# Designing a nanobody against a bacterial YjzC family protein

Target sequence: MPVFQKEKTMASKPVFRPGQEAPRSGQWEQIGPRGGRTGNERTVTRGEPLPPTPRPGMGYILVDPTKHGGRSK

Starting nanobody, numbered sequentially: QVQLVESGGGLVQPGGRLRLSCAASGFTDSYIFFQWYRQSPGTERELVAAINSNGRVIDYGDSVKGRFTISRDNAKTTVYLEMNSLKPEDTATYYCSAVDSKPQYWGRGTQVTVSS

Predicted complex (target, then binder):
């Protein structure tokens, strides 16, 4: 299998959908329906629902968690 | 059961205006958010606007900013899309959608045609 598959540089990150509560504060990247990275990020606070996406079927991955006093959830 | 019913679509000249309504029924709690998507033949559905359960606007699509306004009635589960300065490229089927903790719900759509 080609090694240029970007999503496999580490264990796959969990993908979240619009409306699911963010388990951690930070920058969340919109990803395409097939898992393609878009580079478009939204700031979302832990416990708040992930926002709508430009197209149906897109999701979010956490790319830059915000620091907390202690540990992130 | 959950139902979303769009209304208010129609034929309008360029520069005209329309107001779309989305009546939601069968829900017992507030939605996480309501949204409008649209789709022209041969294209993917694209986000037009979204509003959260508190009445705060979340997003507008870039092509409609400044021309369209999403709002809701706090006493009812009705969401509106006020469309001003309509252009031929706004011609599409407009779908209301609601998101809660389960999968996204969709209405059947209402046609908007902007023709000179």
């Amino acid at each position: 299998m080609p090694v240029f598959q970007k999503e496999k540089t580490m264990a796959s990150k969990p993908v979240f959908r619009p409306g699911q509560e963010a388990p951690r504060s930070g920058q969340w990247e919109q990803i395409g329906p097939r898992g393609g990275r878009t580079g478009n990020e939204r700031t979302v606070t832990r416990g708040e629902p992930l926002p709508p996406t430009p197209r149906p079927g897109m999701g979010y991955i956490l790319v830059d968690p915000t620091k907390h006093g202690g540990r992130s959830k | 059961q959950v139902q979303l019913v769009e209304s208010g679509g129609g034929l309008v000249q360029p520069g005209g205006r329309l107001r779309l309504s989305c009546a939601a029924s069968g829900f017992t709690d507030s939605y996480i958010f309501f949204q409008w998507y649209r789709q022209s033949p041969g294209t993917e559905r694209e986000l037009v606007a979204a509003i959260n359960s508190n009445g705060r606007v979340i997003d507008y699509g870039d092509s409609v900013k400044g021309r369209f306004t999403i709002s809701r009635d706090n006493a009812k589960t009705t969401v509106y899309l006020e469309m001003n300065s309509l252009k031929p490229e706004d011609t599409a089927t407009y779908y209301c959608s609601a998101v809660d903790s389960k999968p996204q719900y969709w209405g059947r759509g209402t046609q908007v045609t902007v023709s000179s």

All structures and binding changes described here are computational predictions, not experimental observations.

## Design 1

What does mutating the nanobody's CDR3 residue Ser101 to Leu do?

Prediction: The variant is expected to be a weaker binder. Ser101 has no steady target contact and the variant cannot be placed reliably, so contacts offer no explanation. The starting nanobody remains the incumbent, the best design so far.

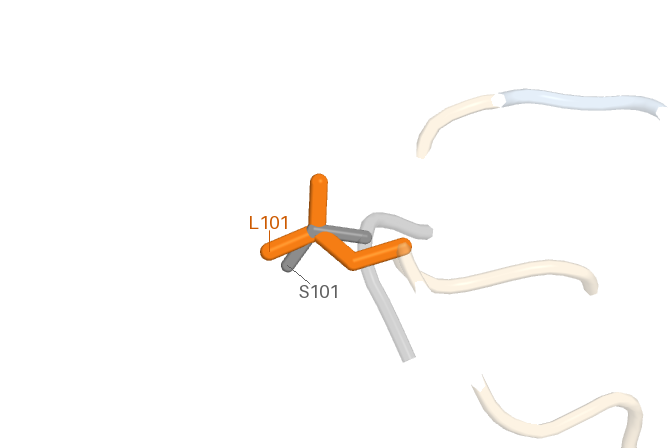
Ser101 to Leu, old side chain gray and new orange, with no target residue (otherwise blue) near enough to draw. Each close-up shows one of several predicted models, with close polar atoms joined by dashes; only those that persist from model to model count as bonds in the text.

## Design 2

How does Ala50 to Leu in CDR2 fare?

Prediction: A much weaker binder is expected. Ala50 rests against target Pro52, whereas the variant has no dependable pose. Leucine may be too bulky here.

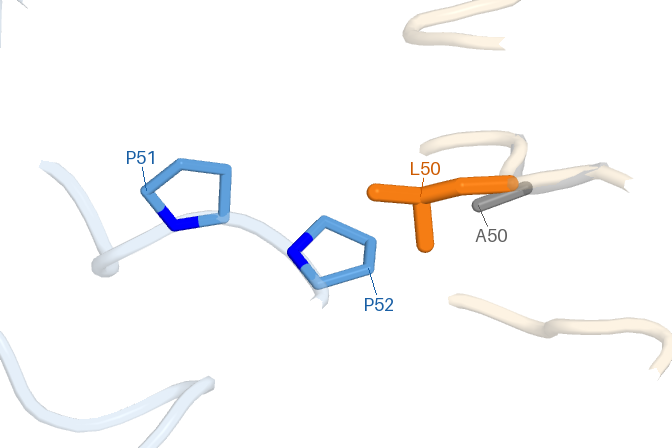
Ala50 to Leu, overlaid on the earlier pose beside target Pro51 and Pro52.

## Design 3

What follows from Ile32 to Val in CDR1?

Prediction: This is expected to be a comparable binder, and the incumbent stays. Both side chains contact target Gly19 and Pro49, so isoleucine's extra carbon seems dispensable.

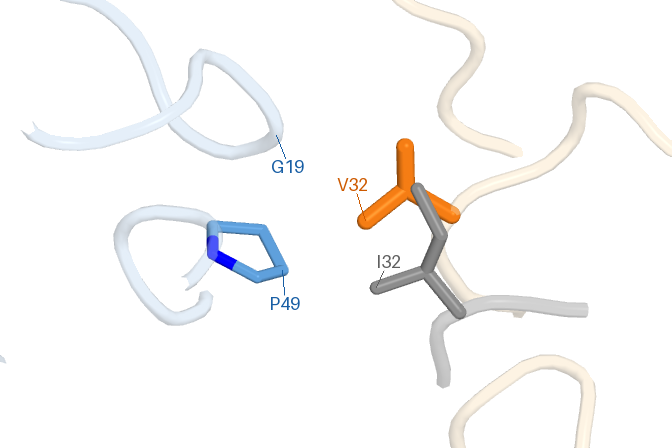
Ile32 to Val beside target Gly19 and Pro49.

## Design 4

What if Phe33 to Lys and Gln35 to Trp in CDR1 accompany Ala50 to Ile?

Prediction: The combination is expected to be a much weaker binder. Phe33 covers target Pro18, Pro51 and Pro52, and the other two original residues also reach Pro52. No convincing complex remains. Charge or crowding could disrupt this nonpolar patch, but no mutation is isolated.

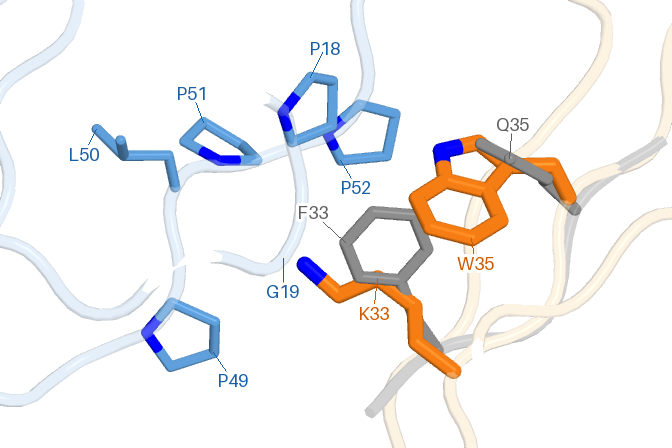
Phe33 to Lys and Gln35 to Trp, overlaid near target Pro18, Pro51 and Pro52.

## Design 5

What does Phe33 to Val do alone?

Prediction: It is expected to give a much weaker binder. The ring's proline contacts give way to an uncertain pose. Aromatic faces stack well against proline, and valine probably lacks the necessary reach and flatness.

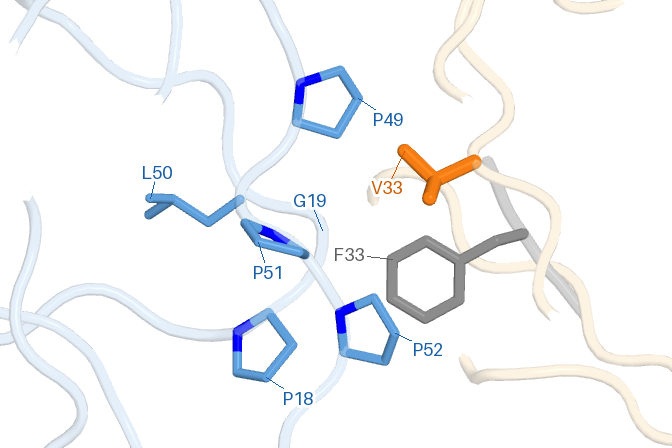
Phe33 to Val near target Pro18, Pro51 and Pro52.

## Design 6

How about Phe33 to Leu?

Prediction: Again, a much weaker binder is expected. The nanobody no longer settles reliably against the target's prolines. Leucine is hydrophobic and longer than valine, suggesting that the ring itself matters.

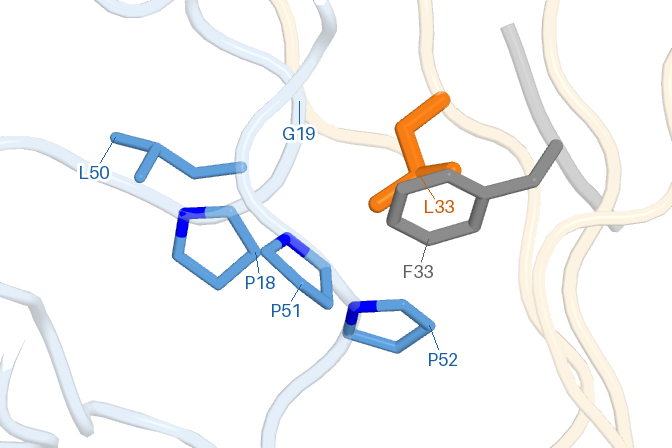
Phe33 to Leu near target Pro18, Pro51 and Pro52.

## Design 7

What comes of Ala50 to Ser, Ile58 to Val and Asp59 to Glu in CDR2?

Prediction: This is expected to be a much weaker binder. In the incumbent, Ala50 and Ile58 meet target Pro52, while Asp59 forms a salt bridge with target Arg42. The variant's placement is unresolved. Even conservative mutations may upset this fit, though their effects cannot be separated.

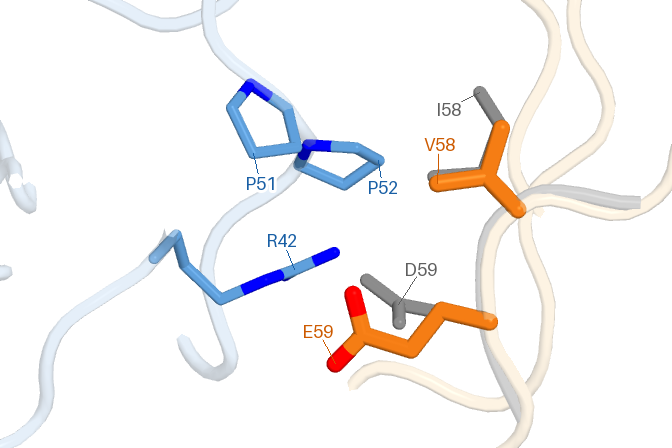
Ile58 to Val and Asp59 to Glu, overlaid near target Arg42, Pro51 and Pro52.

## Design 8

How do Phe33 to Tyr, Ile58 to Thr and CDR3's Lys102 to Leu fare together?

Prediction: A much weaker binder is expected. Phe33 and Ile58 originally share target Pro52, while Lys102 has no steady partner. The variant finds no clear docking position. New hydroxyls may suit the nonpolar patch poorly, but tyrosine cannot be singled out.

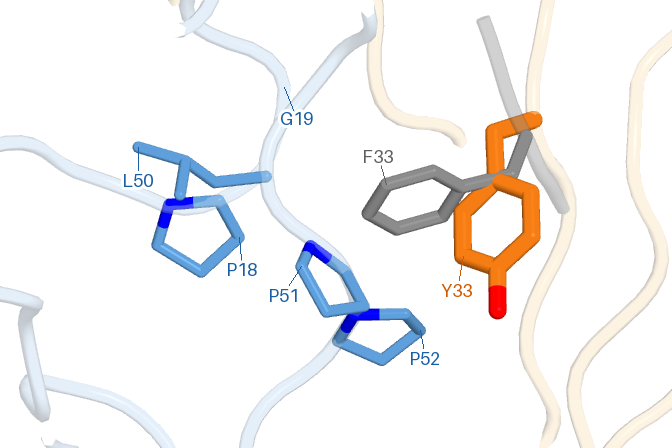
Phe33 to Tyr, overlaid near target Pro18, Pro51 and Pro52.

## Design 9

What about Phe33 to Trp, Ile58 to Val and CDR3's Val99 to Ala?

Prediction: This too is expected to be a much weaker binder. The incumbent's Phe33 and Ile58 lie against target prolines, and Val99 grazes target Pro18 and Gly19. No trustworthy pose emerges, perhaps because one enlarged and two shortened side chains mismatch the surface.

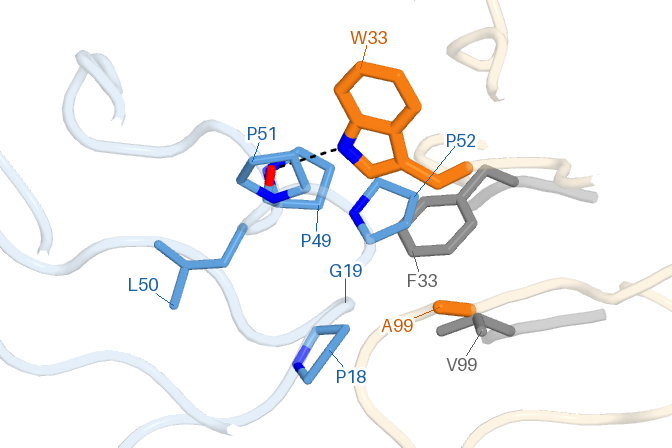
Phe33 to Trp and Val99 to Ala near target Pro18, Gly19 and Pro52.

## Design 10

What is the effect of Gln35 to Val?

Prediction: The variant is expected to be a stronger binder and becomes the incumbent. Glutamine only brushes target Pro52, whereas valine packs against it. A compact nonpolar group probably suits that ring better than a polar amide.

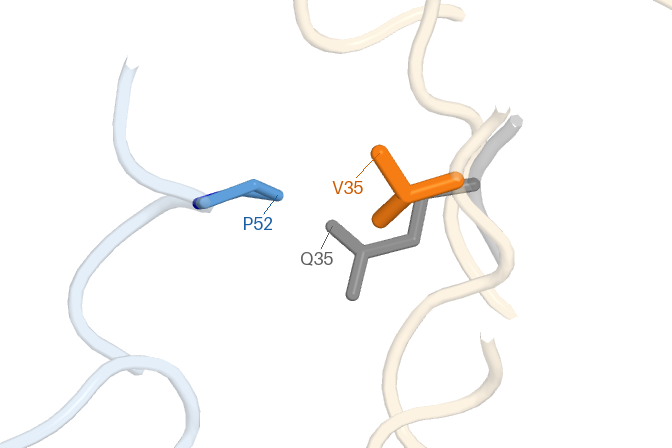
Gln35 to Val beside target Pro52.

## Design 11

What happens with Ile32 to Phe, Ala50 to Pro and Ile58 to Leu?

Prediction: A much weaker binder than the Val35 incumbent is expected. Position 32 loses its packing against target Gly19 and Pro49. Pro50 only skims target Pro52, where alanine sat snugly, and position 58 remains marginal. Looser packing, or backbone strain from proline, could be responsible.

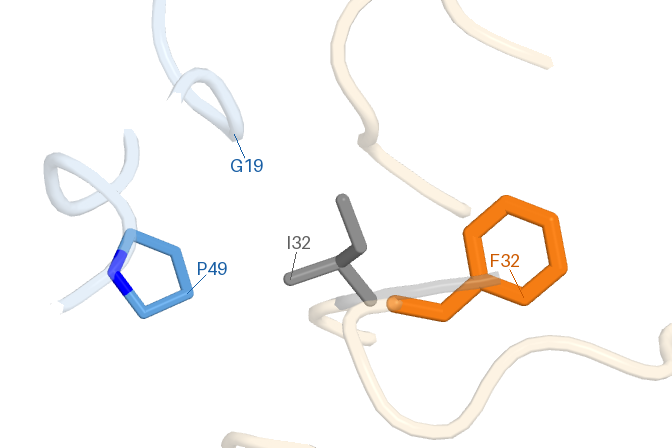
Ile32 to Phe near target Gly19 and Pro49.

## Design 12

How does Phe33 to Ser compare?

Prediction: It is expected to be a much weaker binder. The incumbent's ring spans target Leu50, Pro51 and Pro52, while the variant's position is uncertain. Like valine and leucine, small polar serine presumably cannot replace an aromatic face.

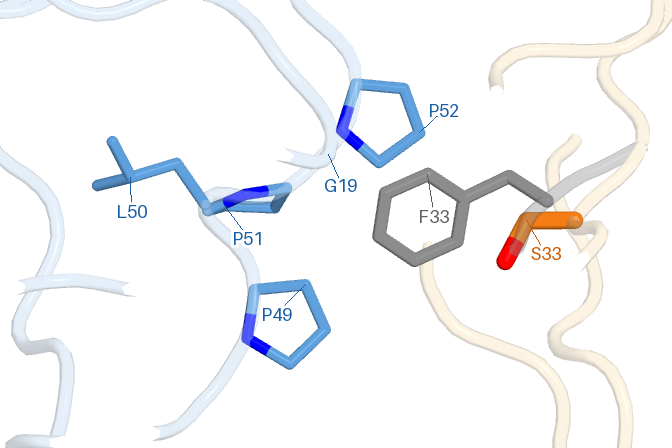
Phe33 to Ser, overlaid near target Leu50, Pro51 and Pro52.

## Design 13

What does Tyr31 to Arg in CDR1 do?

Prediction: A stronger binder is expected, and Arg31 joins Val35 in the incumbent. Tyrosine has no steady contact. Arginine forms a salt bridge with target Glu21, hydrogen-bonds to the target's Gly47 backbone and lies against its Pro49. These gains apparently outweigh Ile32 losing target Gly19 and Pro49.

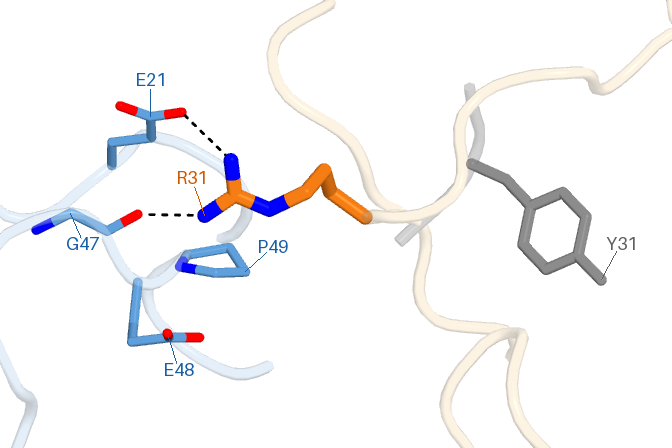
Tyr31 to Arg, overlaid on the new pose near target Glu21, Gly47 and Pro49.

## Design 14

What does Ala50 to Ile do alone?

Prediction: The result is expected to be a weaker binder. Isoleucine presses on target Pro52, which alanine now only grazes. Binder Val99 also gains that proline, but framework Leu47 loses it. As with leucine, added bulk may disturb the neighbors' fit.

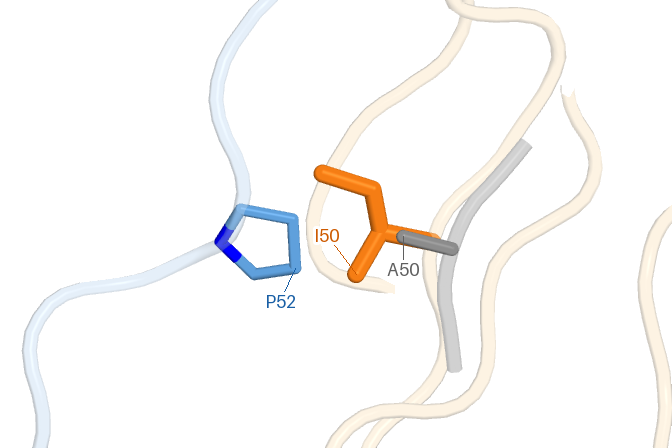
Ala50 to Ile beside target Pro52.

## Design 15

How does Ser101 to Asp fare?

Prediction: A similar binder is expected, so the incumbent stands. Serine lightly touches target Gly19 and Gln20. Aspartate sits more firmly against Gln20 but gains no salt bridge, which may limit its value.

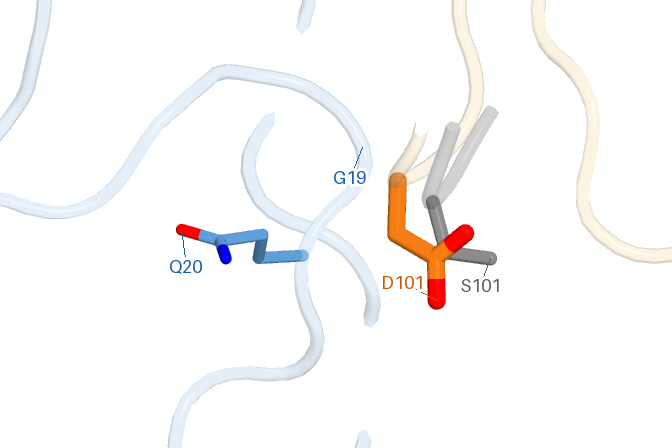
Ser101 to Asp beside target Gly19 and Gln20.

## Design 16

What results from Ile32 to Thr, Val99 to Leu and Ser101 to Leu?

Prediction: This is expected to be a weaker binder. Position 99 extends its contacts from target Pro18 to include Gly19 and Pro52, while position 32 stays disengaged and 101 stays peripheral. The contacts do not explain the decline.

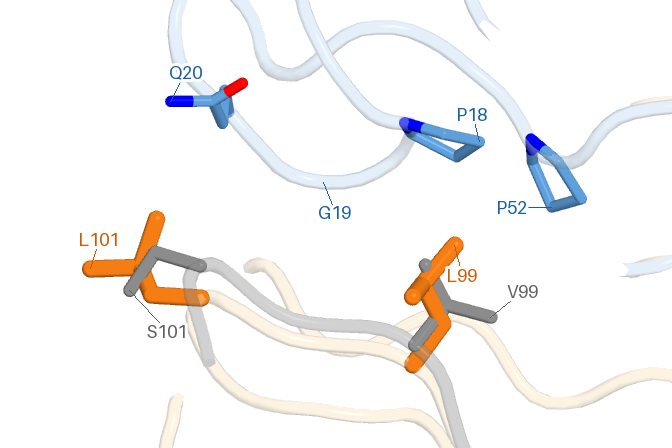
Val99 to Leu and Ser101 to Leu near target Pro18, Gly19, Gln20 and Pro52.

## Design 17

What follows from Arg31 to Phe?

Prediction: A weaker binder is expected. Phenylalanine keeps none of arginine's contacts with target Glu21, Gly47 and Pro49. Binder Ile32 regains target Gly19 and Pro49, and binder Phe33 also reaches Gly19, but this packing seemingly cannot replace the polar bonds.

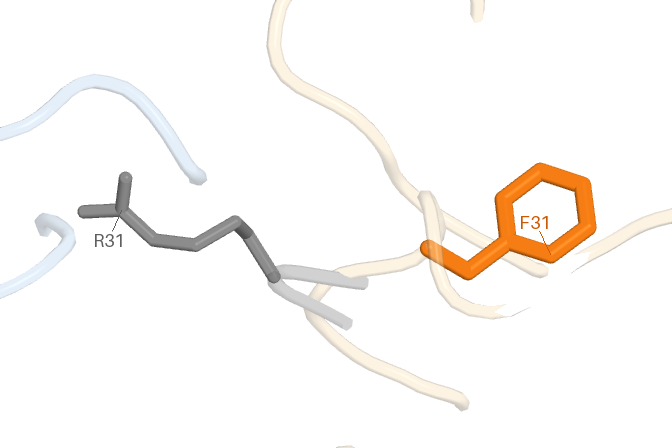
Arg31 to Phe, overlaid on the new pose with no target residue near enough to draw.

## Design 18

What happens with Asp100 to Thr, Ser101 to Leu and Pro103 to Arg in CDR3?

Prediction: The variant is expected to be a stronger binder, and all three mutations are kept. Position 100 still grazes target Pro18 and Gly19, Leu101 adds light contacts with target Arg17 and Glu21, and Arg103 newly brushes Arg17. Binder Lys102 gains a backbone hydrogen bond to target Arg17, and binder Val99 gains target Pro52. The loop may sit better overall, but no single mutation earns the credit.

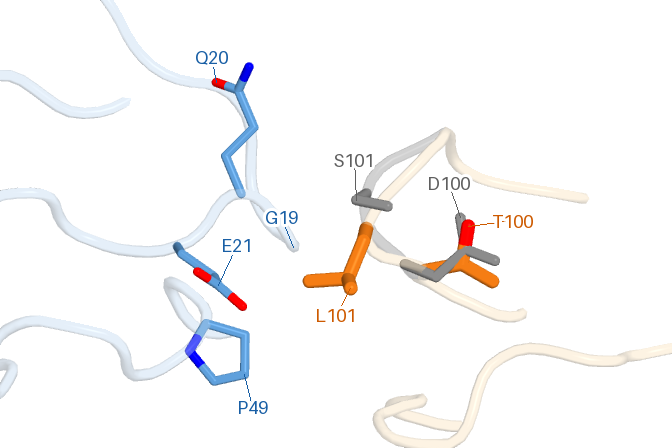
Asp100 to Thr and Ser101 to Leu near target Gly19, Gln20 and Glu21.

## What the predictions favor

Design 18 is best overall and is expected to be a much stronger binder than the start. It carries Arg31, Val35, Thr100, Leu101 and Arg103.

Final sequence: QVQLVESGGGLVQPGGRLRLSCAASGFTDSRIFFVWYRQSPGTERELVAAINSNGRVIDYGDSVKGRFTISRDNAKTTVYLEMNSLKPEDTATYYCSAVTLKRQYWGRGTQVTVSS

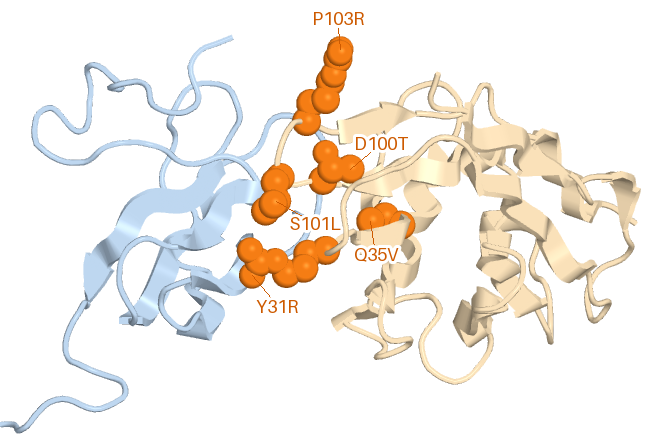
The final complex, target pale blue and binder pale orange, with mutated side chains as orange spheres.

The predictions favor a close nonpolar fit around the target's Pro49 to Pro52 stretch, using aromatic Phe33 and compact Val35 and Val99. Long, positive Arg31 pairs with target Glu21, and acidic Asp59 with target Arg42. The CDR3 mutations are supported only as a set.

Framework residues, never varied here, complete the modelled interface. Tyr37 and Leu47 hydrogen-bond to the target backbone at Thr53 and Pro54, Glu44 pairs with target Arg55, and Arg45 and Trp106 rest against target Pro56.

The predictions discourage removing the ring at binder position 33, enlarging Ala50, trading Arg31 for an aromatic residue, or assuming that extra contacts alone improve a design.